Substitutions in a nanobody modeled against Methanoregula DNA polymerase sigma

Target, DNA polymerase sigma from Methanoregula (possibly a single domain): MTSDRVLDLFYTEAVPVIRRVFFPEKVLVFGSRVKGTALENSDIDVIIIADFFRDIPFVNRAALVMKSVPFNRHVDYLCYTPDEFERTKDRSLILRDAAAYAVNVTG

Starting binder, a nanobody of 125 residues: DVQLVESGGGLVNPGGSLRLSCAASGRTVSTLNNGWFRQAPGKEREFVVAILVSGLKLDAVSLEGRFTISRDNAKNTVYLQINSLRPEDTAVYYCASRDPGGGPIPTVAENYDYWGQGTLVTVSS

A model of the two together, with the target as the first chain:
């Protein structure tokens, strides 16, 4: 199995910034790169759960994270408050599927 | 060369706790990415937890936060704390290490260069 340098770089360079800026309760990585099925150009799929987002409209959150967390590859951020995540996790097919294999990288 | 020796396995009751140790020699554990994997009978080896050189800890979401990695640099030892043990946690647990450079995925067993012999944990049913 070849290594995934994109994901390793995310863990070492992006996660520390996410922690410092958003004070997340949890940061989860999922998707094809975690499953080992990623193509070279595949995105990184990330869930951020933080009270920080409470006063930020949902549609604005991913752009805020991308602007605040420099990274040399597109990352698909799904950003929730803890209450929003609890209400959504059992209703979303994507989140239910990810729960089986996602990696908690909060630290 | 890095050598890893696991210890602390045994028979435990459901709901109990257990701490596994991985004594390292040849290299200081703080200079390595360290991980724990497990293999249940008839199953593939699976990722449990890892700690990177930076101190960042990773854990499998499916294990519900019941597994915690730590290291003691003075003793050159990596630990796995297992809480709220269940019968499905019965497996051989392996300590693994690798150099931090080069970008390998720390949750993929094939990316680790050094492995212990494993220690068996049996949770009574």
């Amino acid at each position: 199995m070849t290594s995934d340098r994109v994901l390793d770089l995310f863990y070492t360079e992006a996660v520390p910034v996410i922690r410092r800026v958003f004070f997340p309760e949890k940061v989860l990585v999922f998707g094809s790169r975690v499953k080992g099925t990623a193509l070279e150009n595949s995105d990184i799929d990330v869930i951020i759960i933080a009270d920080f987002f409470r006063d930020i409209p949902f549609v604005n959150r991913a752009a805020l994270v991308m602007k605040s967390v420099p990274f040399n590859r597109h990352v698909d951020y799904l950003c929730y408050t803890p209450d929003e995540f609890e209400r959504t996790k059992d209703r979303s097919l994507i989140l239910r599927d990810a729960a089986a294999y996602a990696v908690n990288v909060t630290g | 060369d890095v050598q890893l020796v696991e210890s602390g396995g045994g028979l435990v009751n459901p709901g109990g706790s257990l701490r596994l140790s991985c004594a390292a020699s040849g290299r200081t554990v703080s200079t390595l990415n360290n991980g724990w994997f497990r293999q249940a009978p008839g199953k593939e080896r699976e990722f449990v937890v890892a700690i990177l050189v930076s101190g960042l800890k990773l854990d499998a979401v499916s294990l519900e936060g019941r597994f915690t990695i730590s290291r003691d640099n003075a003793k050159n030892t990596v630990y796995l704390q297992i809480n709220s043990l269940r019968p499905e946690d019965t497996a051989v647990y392996y300590c693994a290490s690798r150099d931090p450079g080069g970008g390998p995925i720390p949750t993929v067993a094939e990316n680790y260069d050094y492995w212990g012999q494993g220690t068996l944990v049996t949770v009574s049913s």

The site joins an N-terminal helix of the target, bearing D8 and Y11, to its C-terminal strand, V103 to T106. Initially, binder L52, L56, L58 and P106 gather around target Y11, binder D59 and V61 form backbone hydrogen bonds with target N104 and A102, and CDR3 reaches toward the target's N-terminus. All structures here are models, and all binding outcomes are predictions drawn from them rather than measurements. Numbering is sequential along each chain, following no antibody scheme. Each variant is compared with the baseline, the best design up to that point.

1. T31S/L56I is likely an improvement and becomes the baseline. Position 31 in CDR1 makes no stable contact as either residue, while CDR2 isoleucine 56 rests against target Y11 as leucine did. Binder K57 gains backbone hydrogen bonds to target T106 and framework F47 meets target V103, although some other contacts lapse. Closer pairing with the strand may help, but neither substitution can be credited alone.

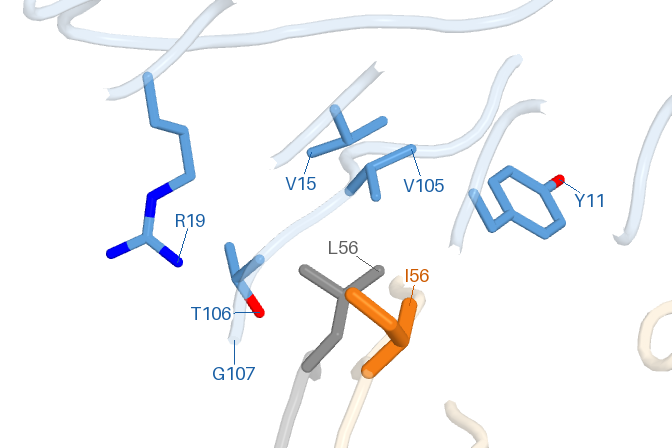
L56I near target Y11, V105 and T106, with the old side chain gray, the new one orange and target residues blue. In every panel, a dashed line is a polar contact in that particular model; the text counts only contacts that most of the models share.

2. Versus the baseline, N111D is predicted to bind far worse. In CDR3, N111 lies against target T2 and hydrogen-bonds to its backbone; with aspartate, no reliable complex emerges. Exchanging the amide for a carboxylate removes a hydrogen-bond donor and adds negative charge, either of which could be responsible.

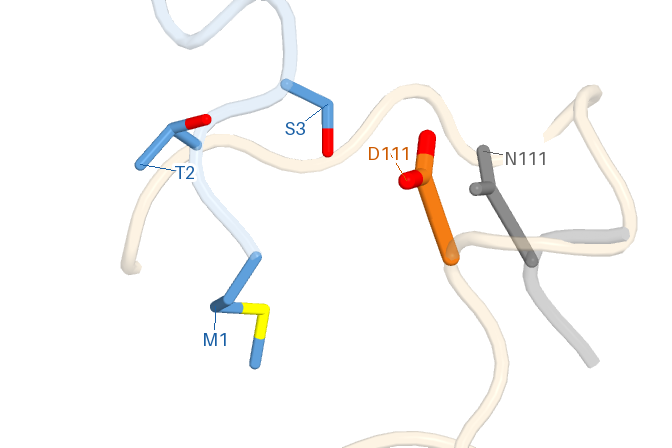
N111D beside target M1, T2 and S3.

3. The N111E variant is also expected to bind the target far worse. The contact with target T2 again gives way to an uncertain placement of the binder. Since a longer acid does no better, charge is a plausible cause, perhaps through repulsion from target D4 and D8.

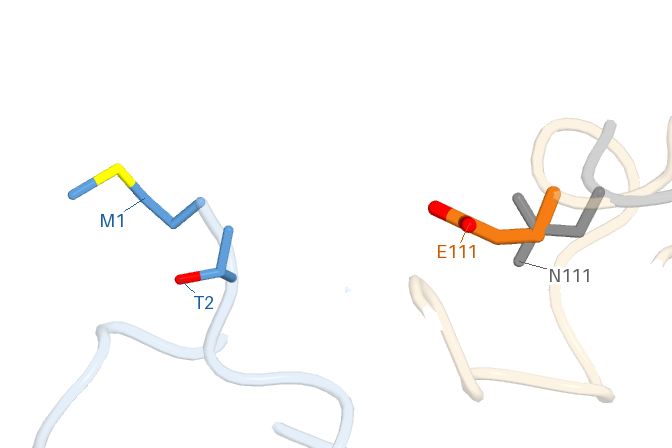
N111E beside target M1 and T2.

4. Against the baseline, I105G is predicted to give a better binder, and it is retained. The CDR3 isoleucine lay across target T2, S3 and D4, whereas glycine only grazes target D8. Binder N111 also releases target T2, but binder R98 gains a salt bridge and G101 a backbone hydrogen bond, both with target D8. Glycine's flexibility plausibly lets the loop trade the N-terminus for a better hold on the helix.

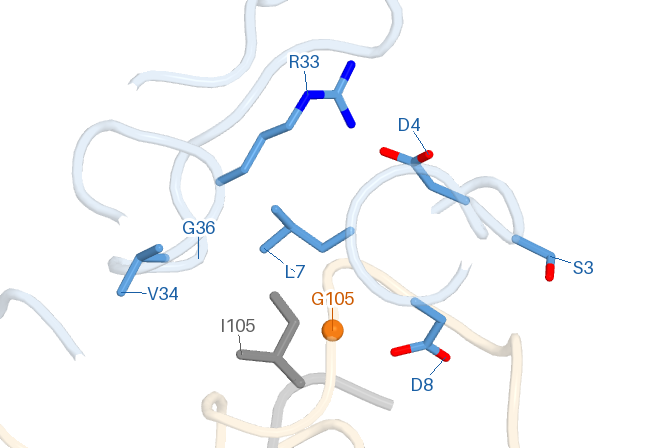
I105G with target S3, D4, L7 and D8.

5. G103K/V108D is likely a setback. Both CDR3 positions remain marginal, 103 near target D4 and 108 near target K35 and G36, and neither new charge forms a salt bridge. Binder P104 gains target S3 while K57 loses target G107. The cost cannot be assigned to either substitution.

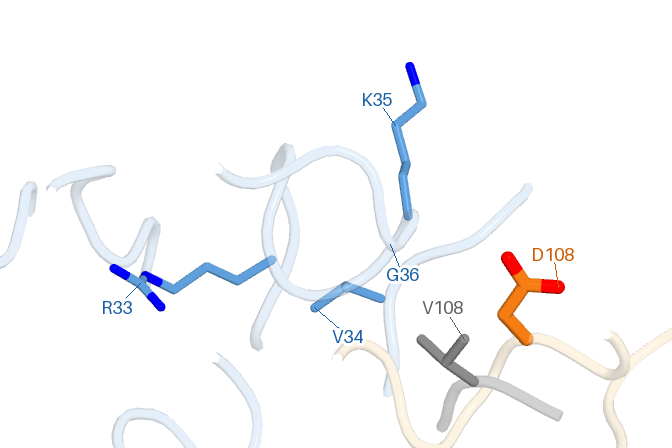
V108D facing target R33, V34, K35 and G36.

6. Versus the baseline, S54K binds better in the prediction and is carried forward. The CDR2 serine scarcely reached target T12, but lysine packs against it, with no other contact changing. The benefit presumably comes from the longer aliphatic chain, since no salt bridge appears.

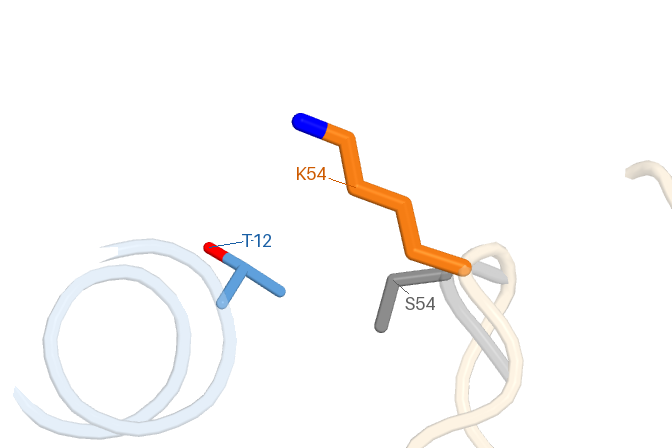
S54K beside target T12.

7. The V108R variant is expected to bind the target about as well, and the baseline stands. Valine rested on target G36; arginine adds packing against target K35 and a hydrogen bond to its backbone. Binder L58 gains target V103, but I56 leaves target Y11 and T107 loses its hydrogen bond to target V34, so gains and losses may cancel.

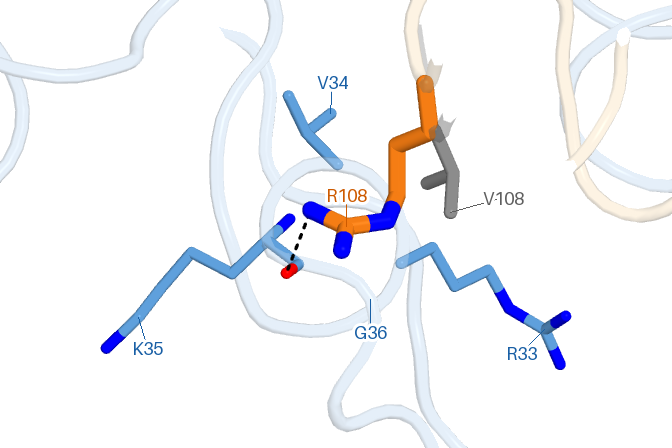
V108R facing target V34, K35 and G36.

8. Against the baseline, L52N/G103R is predicted to leave a much poorer binder. In CDR2, polar asparagine abandons leucine's contact with target Y11 and only brushes target D8, while arginine 103 hardly engages target D4. Binder R98 and G101 also lose their bonds to target D8. Both holds on the helix thus appear weakened, although the substitutions' separate effects are unknown.

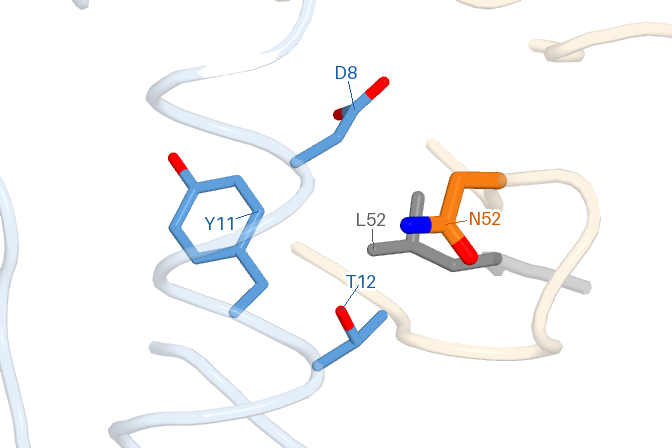
L52N near target D8, Y11 and T12.

9. G102T/P106M is likely a large setback. Threonine 102, like the glycine before it, only skims the target's N-terminal region. Proline 106 packed against target Y11, but methionine merely approaches target D8, and binder K57 loses contacts at the target's C-terminus. Replacing either a flexible glycine or a rigid proline could reshape CDR3.

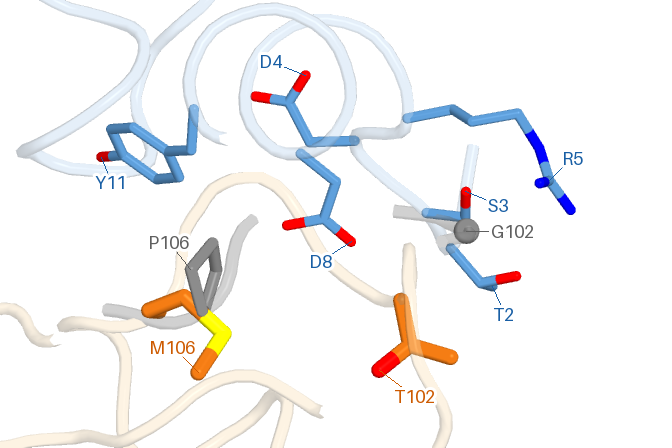
G102T/P106M with target D4, R5, D8 and Y11.

10. Versus the baseline, L58K is predicted to bind far worse. This CDR2 leucine bridges target Y11 and V105, spanning helix and strand, and with lysine the model finds no dependable binding arrangement. Burying a charge between these side chains is probably costly.

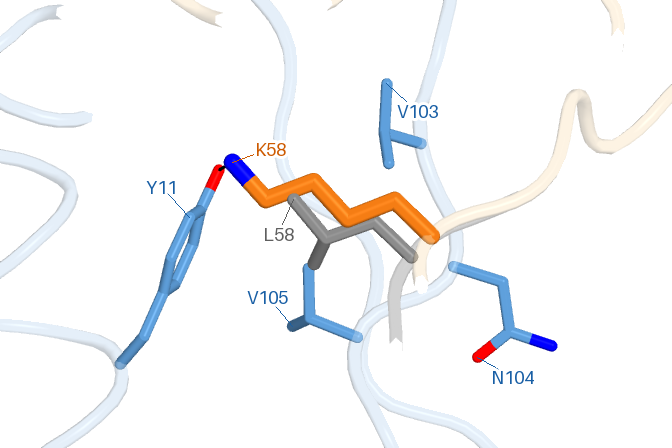
L58K with target Y11, V103 and V105.

11. The L58Y variant is expected to bind the target far worse. Leucine's packing on target Y11 and V105 is again replaced by an unresolved complex. Tyrosine is uncharged, so its bulk or its hydroxyl may be at fault.

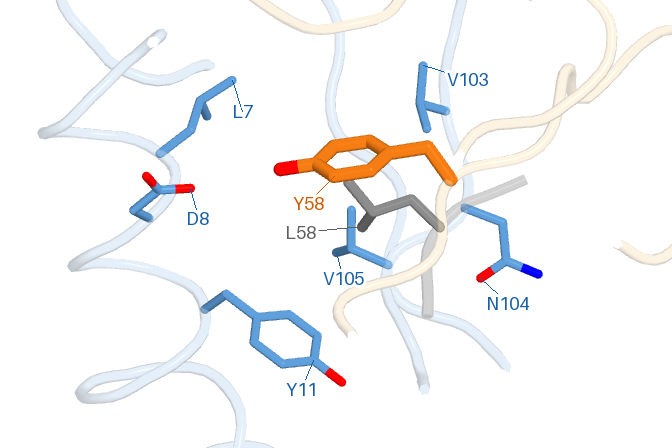
L58Y with target L7, Y11, V103 and V105.

12. Against the baseline, G101S is predicted to leave binding essentially unchanged, and it is not adopted. The CDR3 backbone hydrogen bond shifts from target D8 to target S3, and serine adds contact with target R5. One polar attachment seems to compensate for the other.

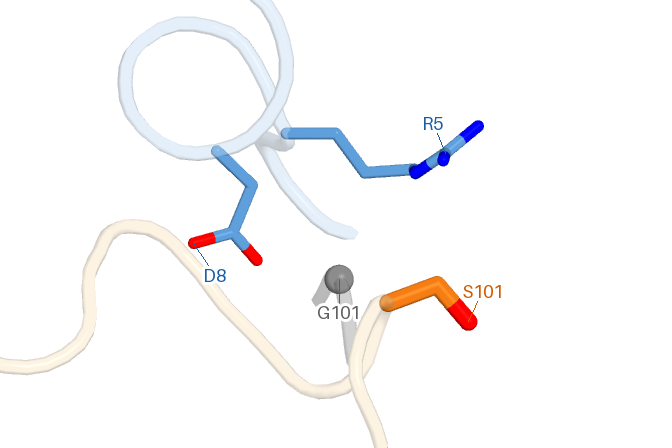
G101S near target R5 and D8.

13. L58F is likely a large setback. Phenylalanine preserves contact with target Y11 and V105, but binder L52, K54 and K57 lose target Y11, T12 and G107, respectively. The ring appears to displace the surrounding CDR2, suggesting that bulk, even without a hydroxyl, suffices to explain the tyrosine result.

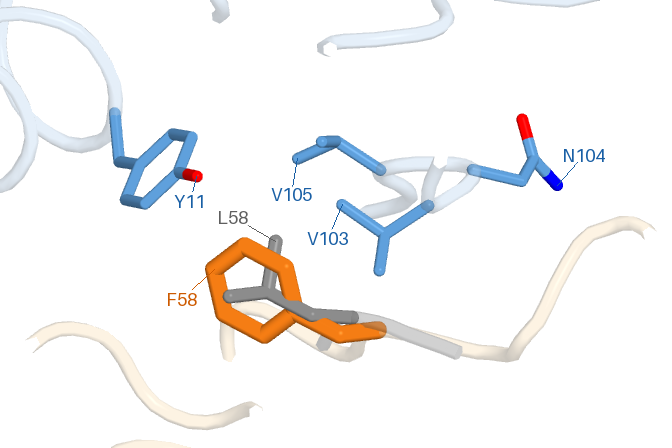
L58F with target Y11, V103 and V105.

14. Versus the baseline, L52G is computed to bind far worse. Glycine removes the side chain that lay against target Y11, and the binder can no longer be placed with confidence. This isolated change, consistent with the variant containing L52N, suggests that position 52 needs nonpolar bulk.

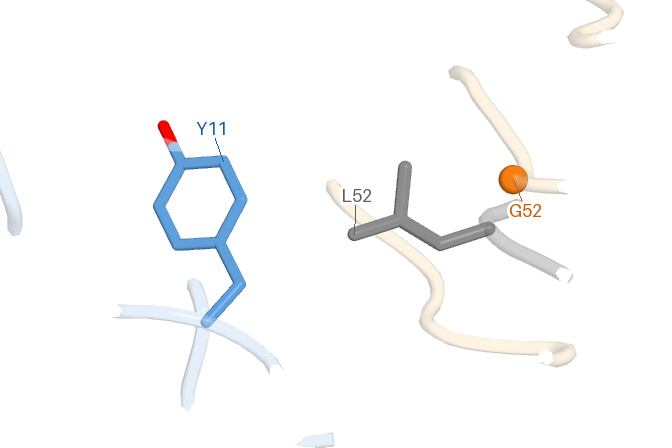
L52G beside target Y11.

15. The R98Y variant is predicted to bind the target better and becomes the baseline. In CDR3, arginine's salt bridge to target D8 gives way to a tyrosine that both hydrogen-bonds to and packs against that aspartate. Binder T107 gains packing on target V34, L58 shifts from target V105 to V103, and K57 loses some C-terminal contacts. A fitted, less mobile side chain may be worth more here than complementary charge.

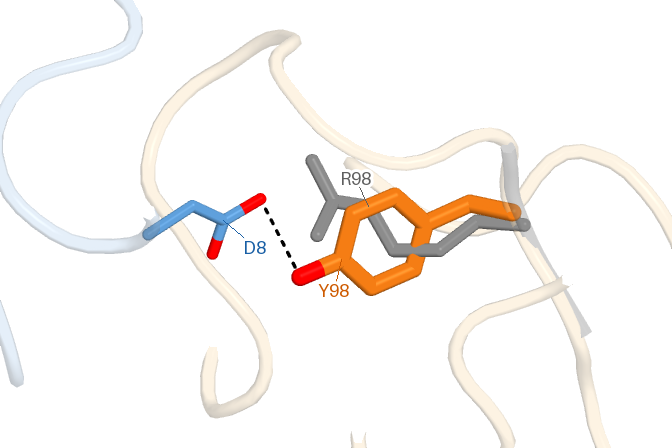
R98Y beside target D8.

16. Against the baseline, K57R/G103A is predicted to yield a poorer binder. Arginine 57 keeps lysine's backbone pairing with target T106, and alanine 103, like glycine, stays at the margin near target D4. The contacts do not explain the decline.

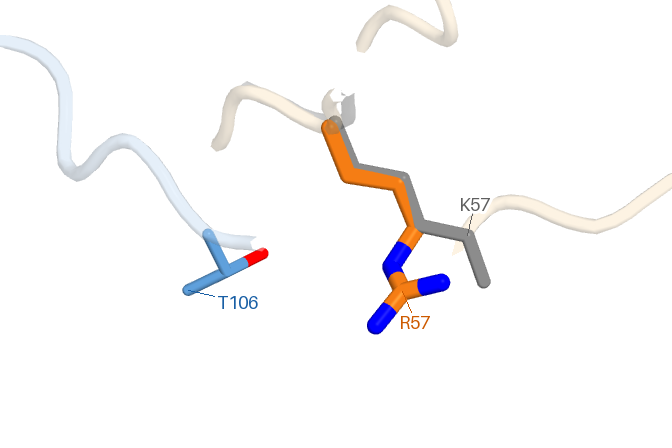
K57R beside target T106.

17. L58I is likely neutral, and leucine is kept. Isoleucine maintains contact with target Y11 and V103 and adds target V105, amid minor gains and losses along the strand. Unlike lysine and the aromatic residues, it matches leucine in both size and nonpolar character, which probably accounts for its tolerance.

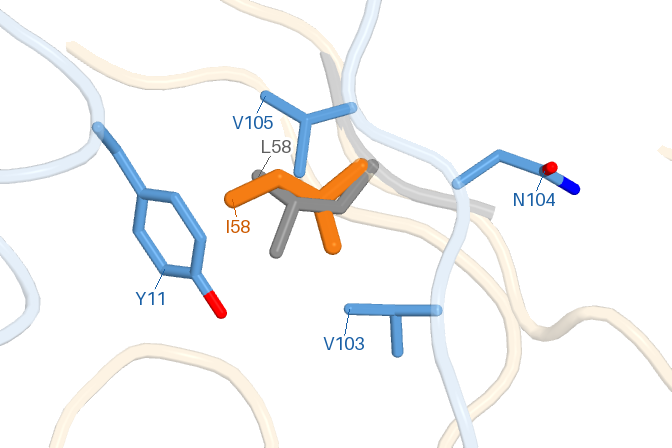
L58I with target Y11, V103 and V105.

The best design overall carries T31S/S54K/L56I/R98Y/I105G. It is predicted to bind far better than the starting nanobody, through a confidently modeled interface.

Final binder: DVQLVESGGGLVNPGGSLRLSCAASGRTVSSLNNGWFRQAPGKEREFVVAILVKGIKLDAVSLEGRFTISRDNAKNTVYLQINSLRPEDTAVYYCASYDPGGGPGPTVAENYDYWGQGTLVTVSS

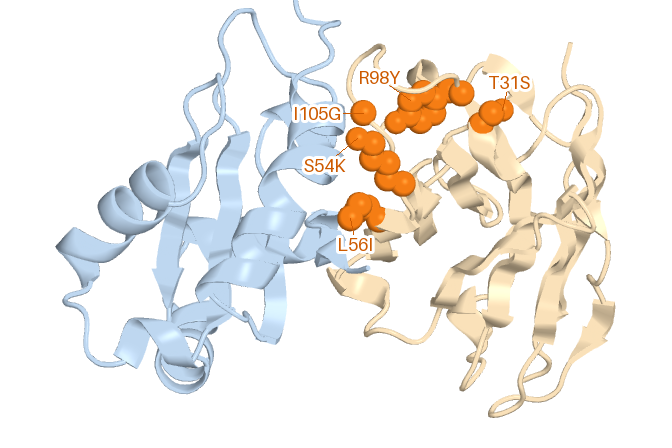
The final complex, with the target pale blue, the binder pale orange and side chains that differ from the start as orange spheres.

The predictions favor a binder that surrounds target Y11 with aliphatic side chains: leucine at 52, leucine or isoleucine at 58, and the accompanying I56 and P106. Beside this cluster, binder K57, D59 and V61 pair through their backbones with target T106, N104 and A102, while binder F47 covers target V103. Target D8 is met by hydrogen bonds from binder N33, Y98 and the G101 backbone, with tyrosine preferred to arginine at 98. The models also favor lysine at 54 to reach target T12 and glycine at 105, apparently to let CDR3 settle; serine at 101 and arginine at 108 are tolerated without gain.

They disfavor lysine or an aromatic ring at binder position 58, loss of the side chain at 52, and acids at 111, at least while that position contacts the target's N-terminus. Every variant replacing binder G102, G103 or P106 is also predicted to bind worse, but each carries a second substitution, so the case for preserving these residues is less certain.